Design review of an antibody Fv against a Propionibacteriaceae antibiotic biosynthesis monooxygenase

Target sequence: MSYQVIAQYRARPDTADQVAELLPRLAAASRTEAGCQAYTVNRDLEDTARFVIVETYRTAEDLATHRETEHFNEIAVGQIIPLLAHREVSAGQLDPV

Starting heavy and light variable domains: VH: EVQLQQSGAELVRPGASVKLSCKASGYSFTGYADHWVKQTPVHGLEWIGAIYPGFEIIVYNQKFKGKATLTADISSTTAYMELRSLTSEDSAVYFCISDDFLEGPDYWGQGTTLTVSS VL: DIVMTQSPSSLAVSAGEKVTLSCKSSQSLFLKVNGKYRLAWYQQKPGLSPTLLIYWGSTRHSGVPDRFTGSGSGTDFTLTITSVQAEDLAVYYCKQYYYKYTFGGGTKLEIK

Structure prediction before any mutation:
């Protein structure tokens, strides 16, 4: 089974381009994890302060492992999160393909 | 004005659990992180972990995984830390800290003294 | 994890003297997005909670006397106290907040 995460970010005023610069770095590092099956970053074309991140992991435990990585803590928590006004996360299992 | 009010001193027996609280006011609770720090004479200040209520993120110091559990209640603007399987090594002063990286300064609660003795 | 090393572990000085406290990190604390260092200094007087002196490496917190100055860059940081006063008796801690928190071991300052 796959475990999908959809994260919705809204940047604080005047931080959106900085978020857009950092997210590809987080995505590239996250894809090196054995349990990360996909990691995509999408910027809203109409509201350029909004981003959608779609992440797929083998299991929920692999998501927990992802949140313990150095790149998650350094890039996501240390650099991106302080630039956000809002973050919403939904997660769930996907049916087998 | 950011204010953090921590729960009162605790005297507990070894093997028990305790849940410490940190009531926040004067800011948007979901716009800040709540950190917990342990202080002892031997080890000084040790970071336990942080919870980001508005972002649903919890980060632990590896040393305290399995010992501490961080939670938060957005409706009551209160952060909690539960410490389990208490031993004398858990006797310390515990601080909560509210942190807003974009505004710079952080804010400390008054501390909660935990004494674990038989 | 980022390791913070403080020196000296303790010192005693006379009132009016200048002291410099050292804090070193195991990696750079520089945050490119704002050009500042995620390094803070705290003063903890006996029996009290730590109080913030300096954040962003060199920014003095509101209400902190001008005799407290934070400086440094990269991995090497200092807290300078000019004209030390009796009320400066405390333990001083540095903290990195680049990601997670890590505290230095503290420097105990005594006034003769």
């Amino acid at each position: 089974m796959s475990y999908q995460v959809i994260a919705q970010y809204r940047a604080r005023p005047d931080t959106a381009d900085q978020v857009a610069e950092l997210l590809p770095r987080l995505a590239a590092a996250s894809r090196t994890e054995a349990g990360c099956q996909a990691y995509t970053v999408n910027r809203d074309l109409e509201d350029t302060a909004r981003f959608v991140i779609v992440e797929t992991y083998r299991t929920a435990e692999d998501l927990a492992t992802h949140r313990e990585t150095e790149h998650f803590n350094e890039i996501a928590v240390g650099q991106i999160i302080p630039l956000l006004a809002h973050r919403e996360v939904s997660a769930g299992q996907l049916d087998p393909v | 004005e950011v204010q953090l009010q921590q729960s009162g001193a605790e005297l507990v027996r070894p093997g028990a659990s305790v849940k410490l609280s940190c009531k926040a006011s004067g800011y948007s609770f979901t716009g800040y992180a709540d950190h917990w720090v342990k202080q002892t004479p031997v080890h000084g200040l040790e970071w336990i972990g942080a919870i980001y209520p508005g972002f649903e993120i919890i980060v632990y110091n590896q040393k305290f995984k399995g010992k501490a559990t961080l939670t938060a209640d957005i409706s009551s603007t209160t952060a909690y830390m539960e410490l389990r399987s208490l031993t004398s090594e858990d006797s310390a002063v515990y601080f909560c800290i509210s942190d807003d990286f974009l505004e710079g300064p952080d804010y400390w609660g008054q501390g909660t003294t935990l004494t674990v003795s038989s | 994890d980022i390791v913070m090393t403080q020196s000296p572990s303790s010192l005693a000085v006379s009132a009016g003297e200048k002291v410099t406290l050292s804090c070193k990190s195991s990696q750079s604390l520089f945050l490119k997005v704002n050009g500042k260092y995620r390094l803070a200094w705290y003063q903890q007087k006996p029996g009290l909670s730590p109080t913030l002196l300096i954040y962003w490496g060199s920014t003095r917190h509101s209400g902190v006397p001008d005799r407290f100055t934070g400086s440094g860059s990269g991995t090497d940081f200092t807290l300078t106290i000019t004209s030390v006063q009796a009320e400066d008796l405390a333990v001083y801690y540095c903290k990195q907040y680049y990601y997670k928190y890590t505290f230095g071991g503290g420097t105990k300052l005594e006034i003769k």

The site was a mostly helical surface of the monooxygenase. A hydrophobic patch of Val77, Ile81, Pro82, Leu83 and Leu84 was bordered by Arg12 and Arg87, by an acidic stretch from Glu68 to Glu74, and by a helix running from Gln18 to Arg25. All structures and outcomes here were computed, and none came from an experiment.

Antibody residues are labelled heavy or light, and unlabelled residues belong to the target. Numbering is sequential along each chain. Each trial was built on and compared with the reference, the best design up to that point.

Trial 1. With heavy G31E, F55G, F101K and L102G, computed binding fell sharply. Heavy Gly31 had made no steady contact, but heavy Phe55 in CDR-H2 had rested against Ile81, Leu84, His86 and Arg87. In CDR-H3, heavy Phe101 had met Pro82, and heavy Leu102 had met Arg12 and Leu83. The variant could not be placed confidently on the target. Losing so much hydrophobic surface was a plausible cause, though no single change could be blamed.

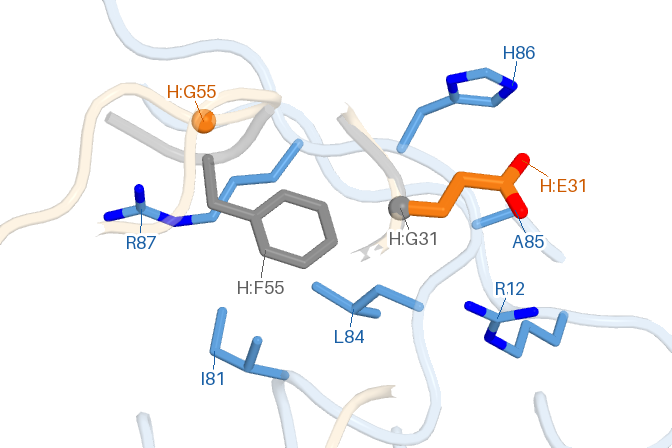
Heavy F55G and G31E laid onto the earlier pose near Arg12, Ile81, Leu84 and Arg87, with old side chains gray, new ones orange and target residues blue. Throughout, dashed lines are the polar contacts of just the one model drawn; the text counts only contacts that most of the models share.

Trial 2. Heavy F55I alone made the design far less likely to bind, by the model, and left its pose uncertain. Besides its side-chain contacts, heavy Phe55 had made a backbone hydrogen bond to Arg87. Isoleucine is also hydrophobic, so the position probably needed the reach or flat face of the ring.

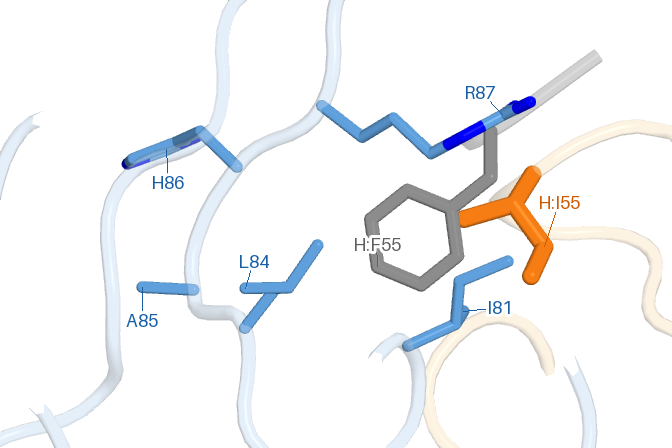
Heavy F55I beside Ile81, Leu84, His86 and Arg87.

Trial 3. Heavy I57W, in CDR-H2, was predicted to be severely damaging. Heavy Ile57 had lain against Ile81 and Arg87, whereas the variant had no reliable placement. The indole may have been too bulky for a space shared with heavy Phe55.

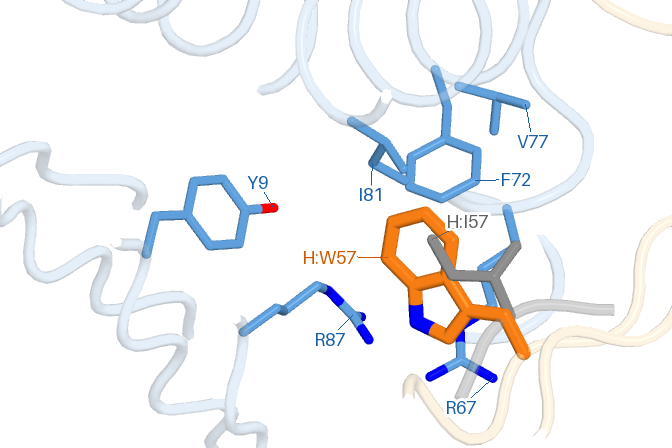
Heavy I57W with Val77, Ile81 and Arg87.

Trial 4. Heavy E56D was predicted to be tolerated, with essentially no change, and was not adopted. Heavy Glu56 had only grazed Arg87, and the shorter aspartate made no steady contact. That marginal contact apparently contributed little.

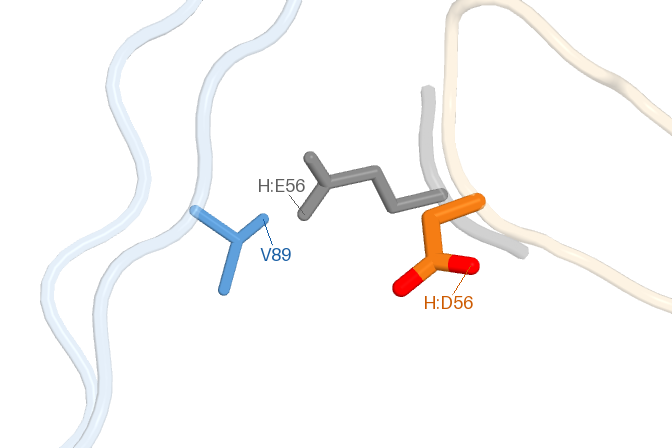
Heavy E56D shown with Val89.

Trial 5. Heavy Y52N with light L31N, V33L and R38S sent computed binding far down. Heavy Tyr52 in CDR-H2 had covered Val77 and Ile81. In CDR-L1, light Leu31 had touched Gln79, light Val33 had touched Gln18, and light Arg38 had hydrogen-bonded to the Gly78 backbone. No dependable pose emerged, perhaps because small polar side chains weakened both chains' contacts at once.

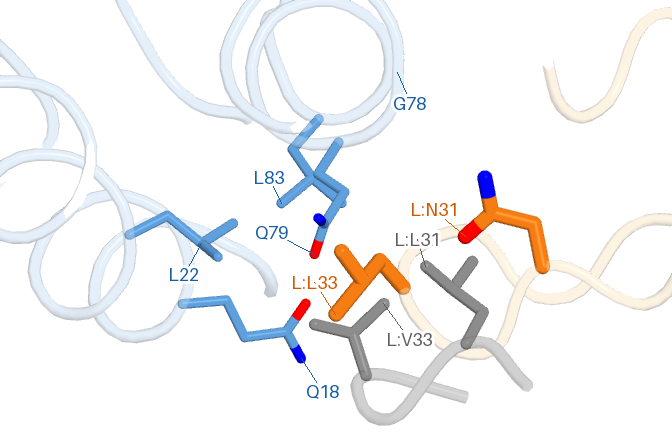
Light V33L and L31N near Gln18, Leu22 and Gln79.

Trial 6. The model judged light Y99T, in CDR-L3, much less likely to bind and could not settle on its placement. Light Tyr99 had hydrogen-bonded to Glu70 while lying along Glu70, Asn73 and Glu74. Threonine retained a hydroxyl but presumably lacked the length and surface to do both jobs.

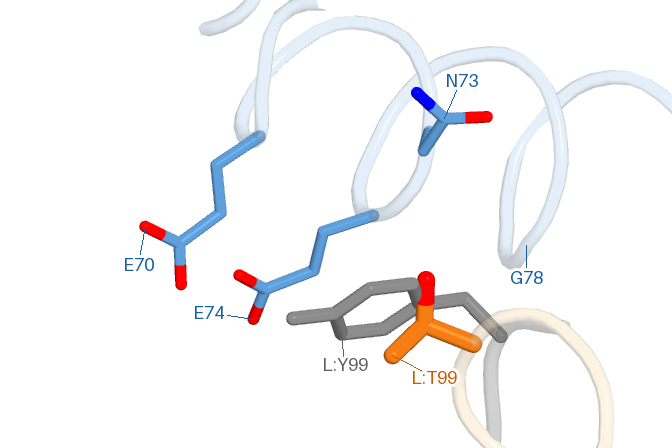
Light Y99T laid onto the earlier pose, with Glu70, Asn73 and Glu74.

Trial 7. Heavy Y52P caused a large drop in computed binding, and the complex became uncertain. Proline removed the ring that had covered Val77 and Ile81, and its rigid backbone may also have distorted CDR-H2.

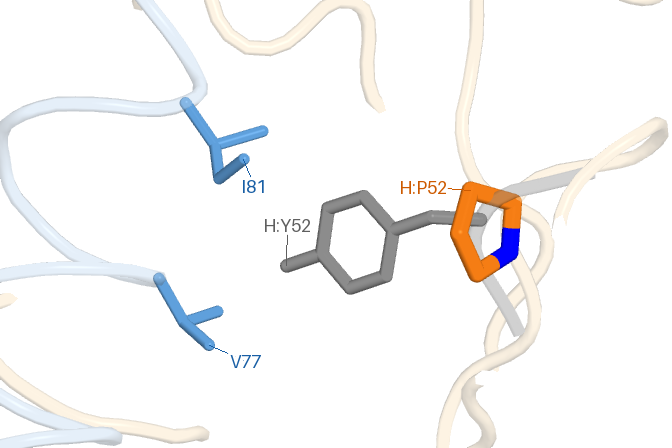
Heavy Y52P laid onto the earlier pose, with Val77 and Ile81.

Trial 8. Together, heavy G54D and L102F were predicted to be highly damaging. Heavy Gly54 in CDR-H2 had just brushed Arg87, and heavy Leu102 had contacted Arg12 and Leu83. With no trustworthy pose, the cause remained open. Glycine permits turns that other residues resist, so loop strain was one possibility.

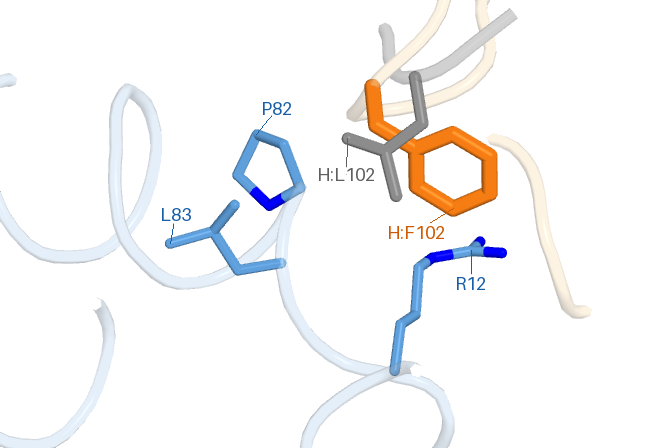
Heavy L102F laid onto the earlier pose, with Arg12, Pro82 and Leu83.

Trial 9. Light R38Y and Y98H left the design far less likely to bind, by the model, and without a credible placement. Light Arg38 had bonded to the Gly78 backbone, and light Tyr98 in CDR-L3 had leaned on Glu74. Removing a long, positive hydrogen-bond donor near the acidic stretch may have mattered, but the changes were not separated.

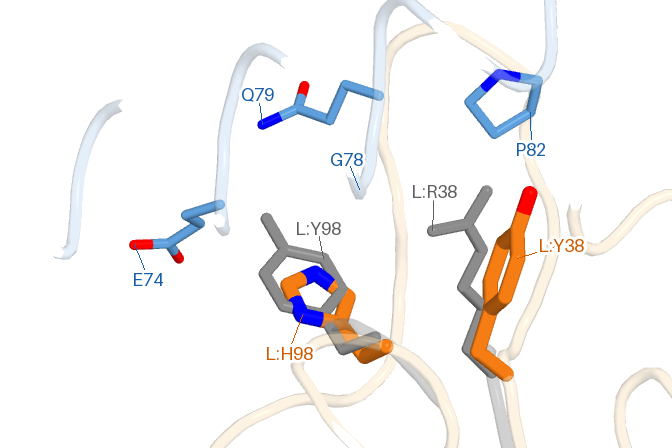
Light R38Y and Y98H near Glu74, Gly78 and Gln79.

Trial 10. Computed binding went up with light K32D and V33I, and this design became the reference. In CDR-L1, light Lys32 had made no steady contact, whereas light Asp32 formed a salt bridge with Arg25. Light Ile33 kept the valine's contact with Gln18 and also reached Glu21 and Leu22. Heavy Phe55 additionally touched Ala85. Complementary charge and a fuller fit against the helix could each have helped.

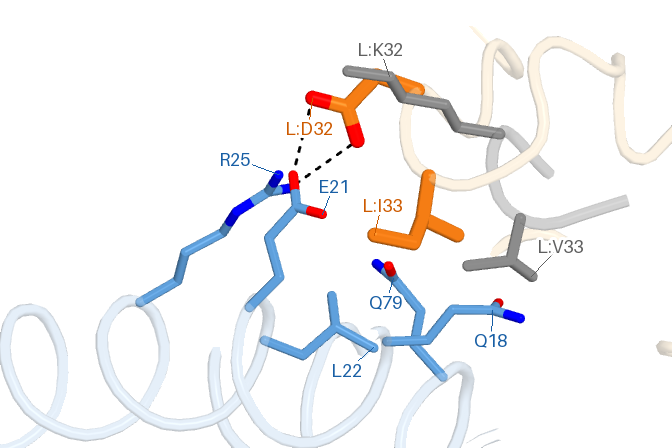
Light K32D and V33I beside Gln18, Glu21, Leu22 and Arg25.

Trial 11. Heavy D100G with L102I lowered computed binding greatly. In the new reference, heavy Asp100 in CDR-H3 had formed a salt bridge with Arg12, while the glycine made no steady contact. Heavy Ile102 touched Pro82, as the leucine had in that reference, but light Tyr99 lost its hydrogen bond to Glu70. A looser CDR-H3 may have shifted the wider interface.

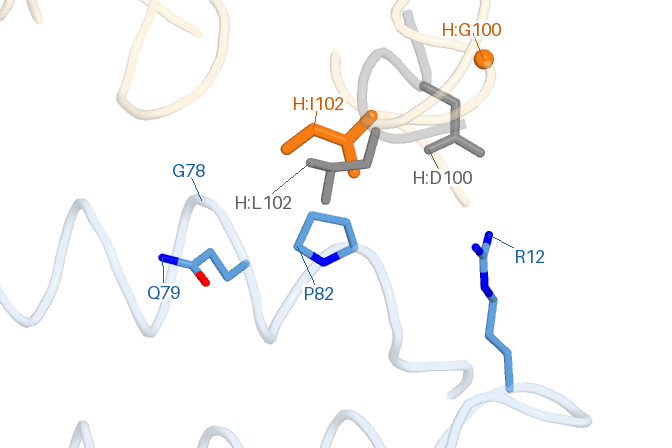
Heavy D100G and L102I near Arg12 and Pro82.

Trial 12. Light Y98T was predicted to be advantageous and was carried forward. Light Thr98 still touched Glu74, without the hydrogen bond the tyrosine had made in the reference. Heavy Ile57 gained Val77, heavy Phe101 gained Leu83, and heavy Leu102 exchanged Pro82 for Thr15. Meanwhile heavy Val59 lost Val77 and light Ile33 lost Gln18. The smaller side chain may have let the Fv settle differently, but these mixed shifts did not clearly explain the gain.

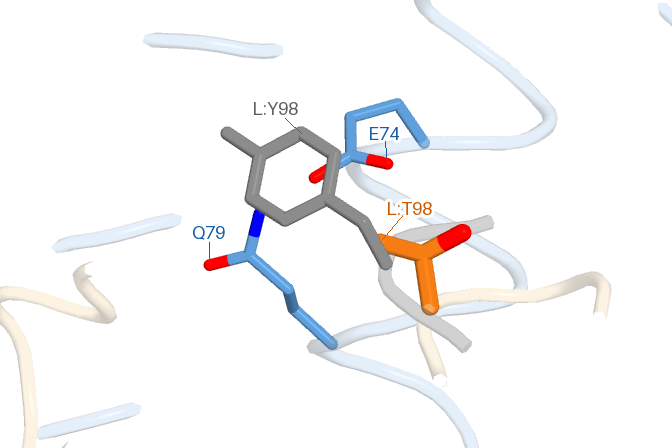
Light Y98T with Glu74 and Gln79.

Trial 13. Heavy F101I and L102Y with light G57A and Y97F made binding more likely, by the model, and all were kept in the new reference. Heavy Ile101 contacted Ile81 and Pro82, where the phenylalanine had contacted Pro82 and Leu83. Heavy Tyr102 retained Arg12 and Thr15 but gave up Leu83. Light positions 57 (CDR-L2) and 97 (CDR-L3) made no steady contact before or after, while light Ile33 picked up Gln18 and Glu21. Arg12 lost its salt bridge with heavy Asp100 and its hydrogen bond with heavy Gly31, so neither appeared essential, and heavy Phe55 lost His86. A better CDR-H3 fit was plausible, though no change was isolated.

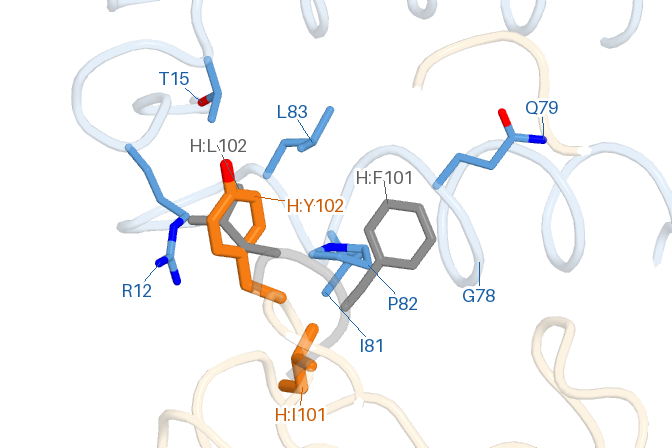
Heavy F101I and L102Y with Arg12, Thr15, Ile81, Pro82 and Leu83.

Trial 14. Heavy Y52F, I57S and Y102W with light I33L were predicted to be very damaging. Heavy Tyr52 and Ile57 had both covered Val77 and Ile81, with the isoleucine also reaching Arg87. Heavy Tyr102 had met Arg12 and Thr15, and light Ile33 had met Gln18, Glu21 and Leu22. The variant's placement was unresolved. A small polar serine on the hydrophobic patch was one suspect among several.

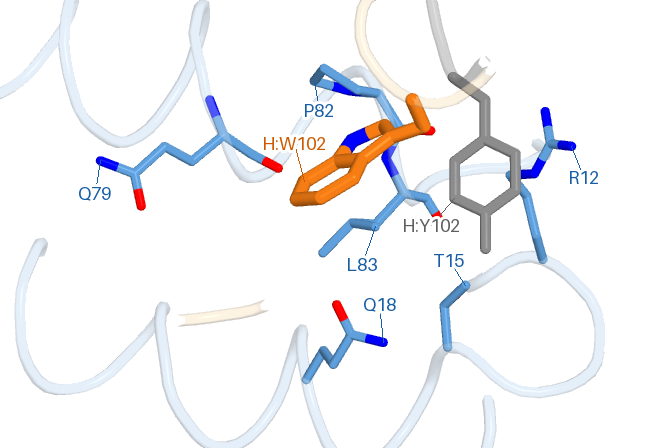
Heavy Y102W laid onto the earlier pose, near Arg12, Thr15 and Leu83.

Trial 15. Computed binding dropped steeply with heavy I57S and I101S plus light I33P and R38E, and no convincing pose remained. The serines replaced isoleucines flanking Ile81, and proline replaced the side chain lying against Leu22. Light Arg38 had by now formed a salt bridge with Glu74, which a glutamate would be expected to repel. Any of these could have contributed.

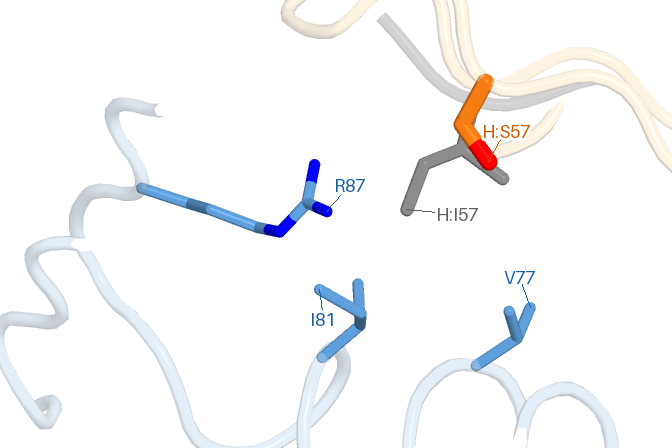
Heavy I57S laid onto the earlier pose, with Val77, Ile81 and Arg87.

Trial 16. Heavy F55L was much less likely to bind, by the model. Heavy Leu55 still touched Ile81 and Arg87 but lacked the phenylalanine's Leu84 contact and backbone hydrogen bond to Arg87. Heavy Ile57 also lost Ile81, although heavy Tyr102 gained Pro82. Together with trial 2, this suggested that an aliphatic side chain could not replace the ring.

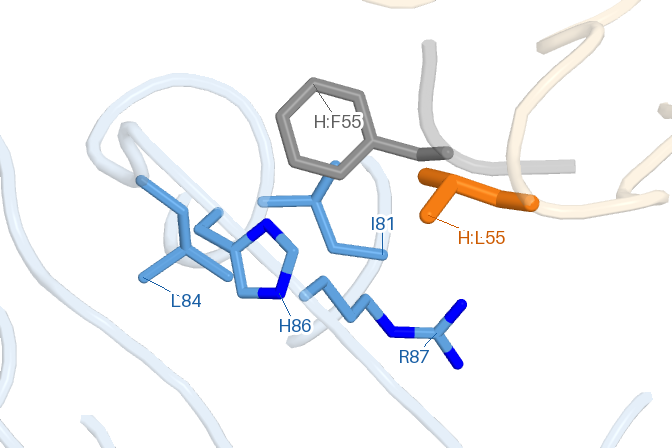
Heavy F55L beside Ile81, Leu84, His86 and Arg87.

The best design was that of trial 13, carrying heavy F101I and L102Y and light K32D, V33I, G57A, Y97F and Y98T. Its predicted binding was far better than that of the starting design, and its interface was modelled with confidence.

Final sequences: VH: EVQLQQSGAELVRPGASVKLSCKASGYSFTGYADHWVKQTPVHGLEWIGAIYPGFEIIVYNQKFKGKATLTADISSTTAYMELRSLTSEDSAVYFCISDDIYEGPDYWGQGTTLTVSS VL: DIVMTQSPSSLAVSAGEKVTLSCKSSQSLFLDINGKYRLAWYQQKPGLSPTLLIYWASTRHSGVPDRFTGSGSGTDFTLTITSVQAEDLAVYYCKQFTYKYTFGGGTKLEIK

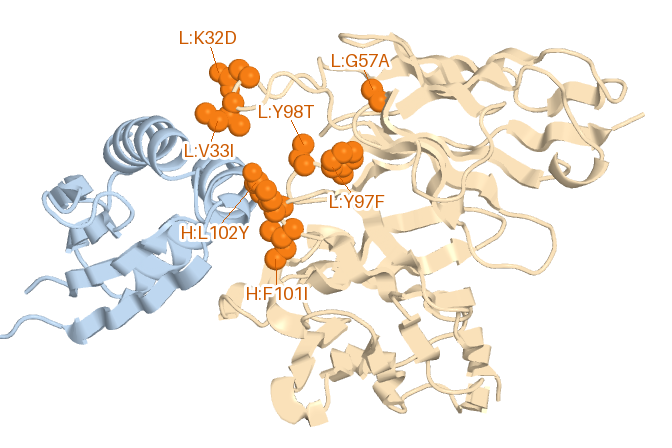
The final complex, with the target pale blue, the binder pale orange and side chains that differ from the start as orange spheres.

The predictions favored a closely fitted hydrophobic core over Val77, Ile81, Pro82 and Leu84, supplied by heavy Tyr52, Phe55, Ile57, Val59 and Ile101, with heavy Tyr102 against Arg12 and Thr15. Single changes most clearly supported phenylalanine at heavy 55 and, on the acidic stretch, tyrosine at light 99 with a smaller threonine beside it at light 98. Around the core, the favored design paired opposite charges: light Asp32 with Arg25, light Arg38 with Glu74, and heavy framework Lys65 with Glu68. Light Leu31 and Ile33 added aliphatic contact at Gln79 and along the helix bearing Leu22.

The predictions argued against aliphatic replacements at heavy 55, tryptophan at heavy 57, proline at heavy 52 and threonine at light 99. Small polar residues in the core and the loss of light Arg38 also looked unfavorable, though they were only tried alongside other changes.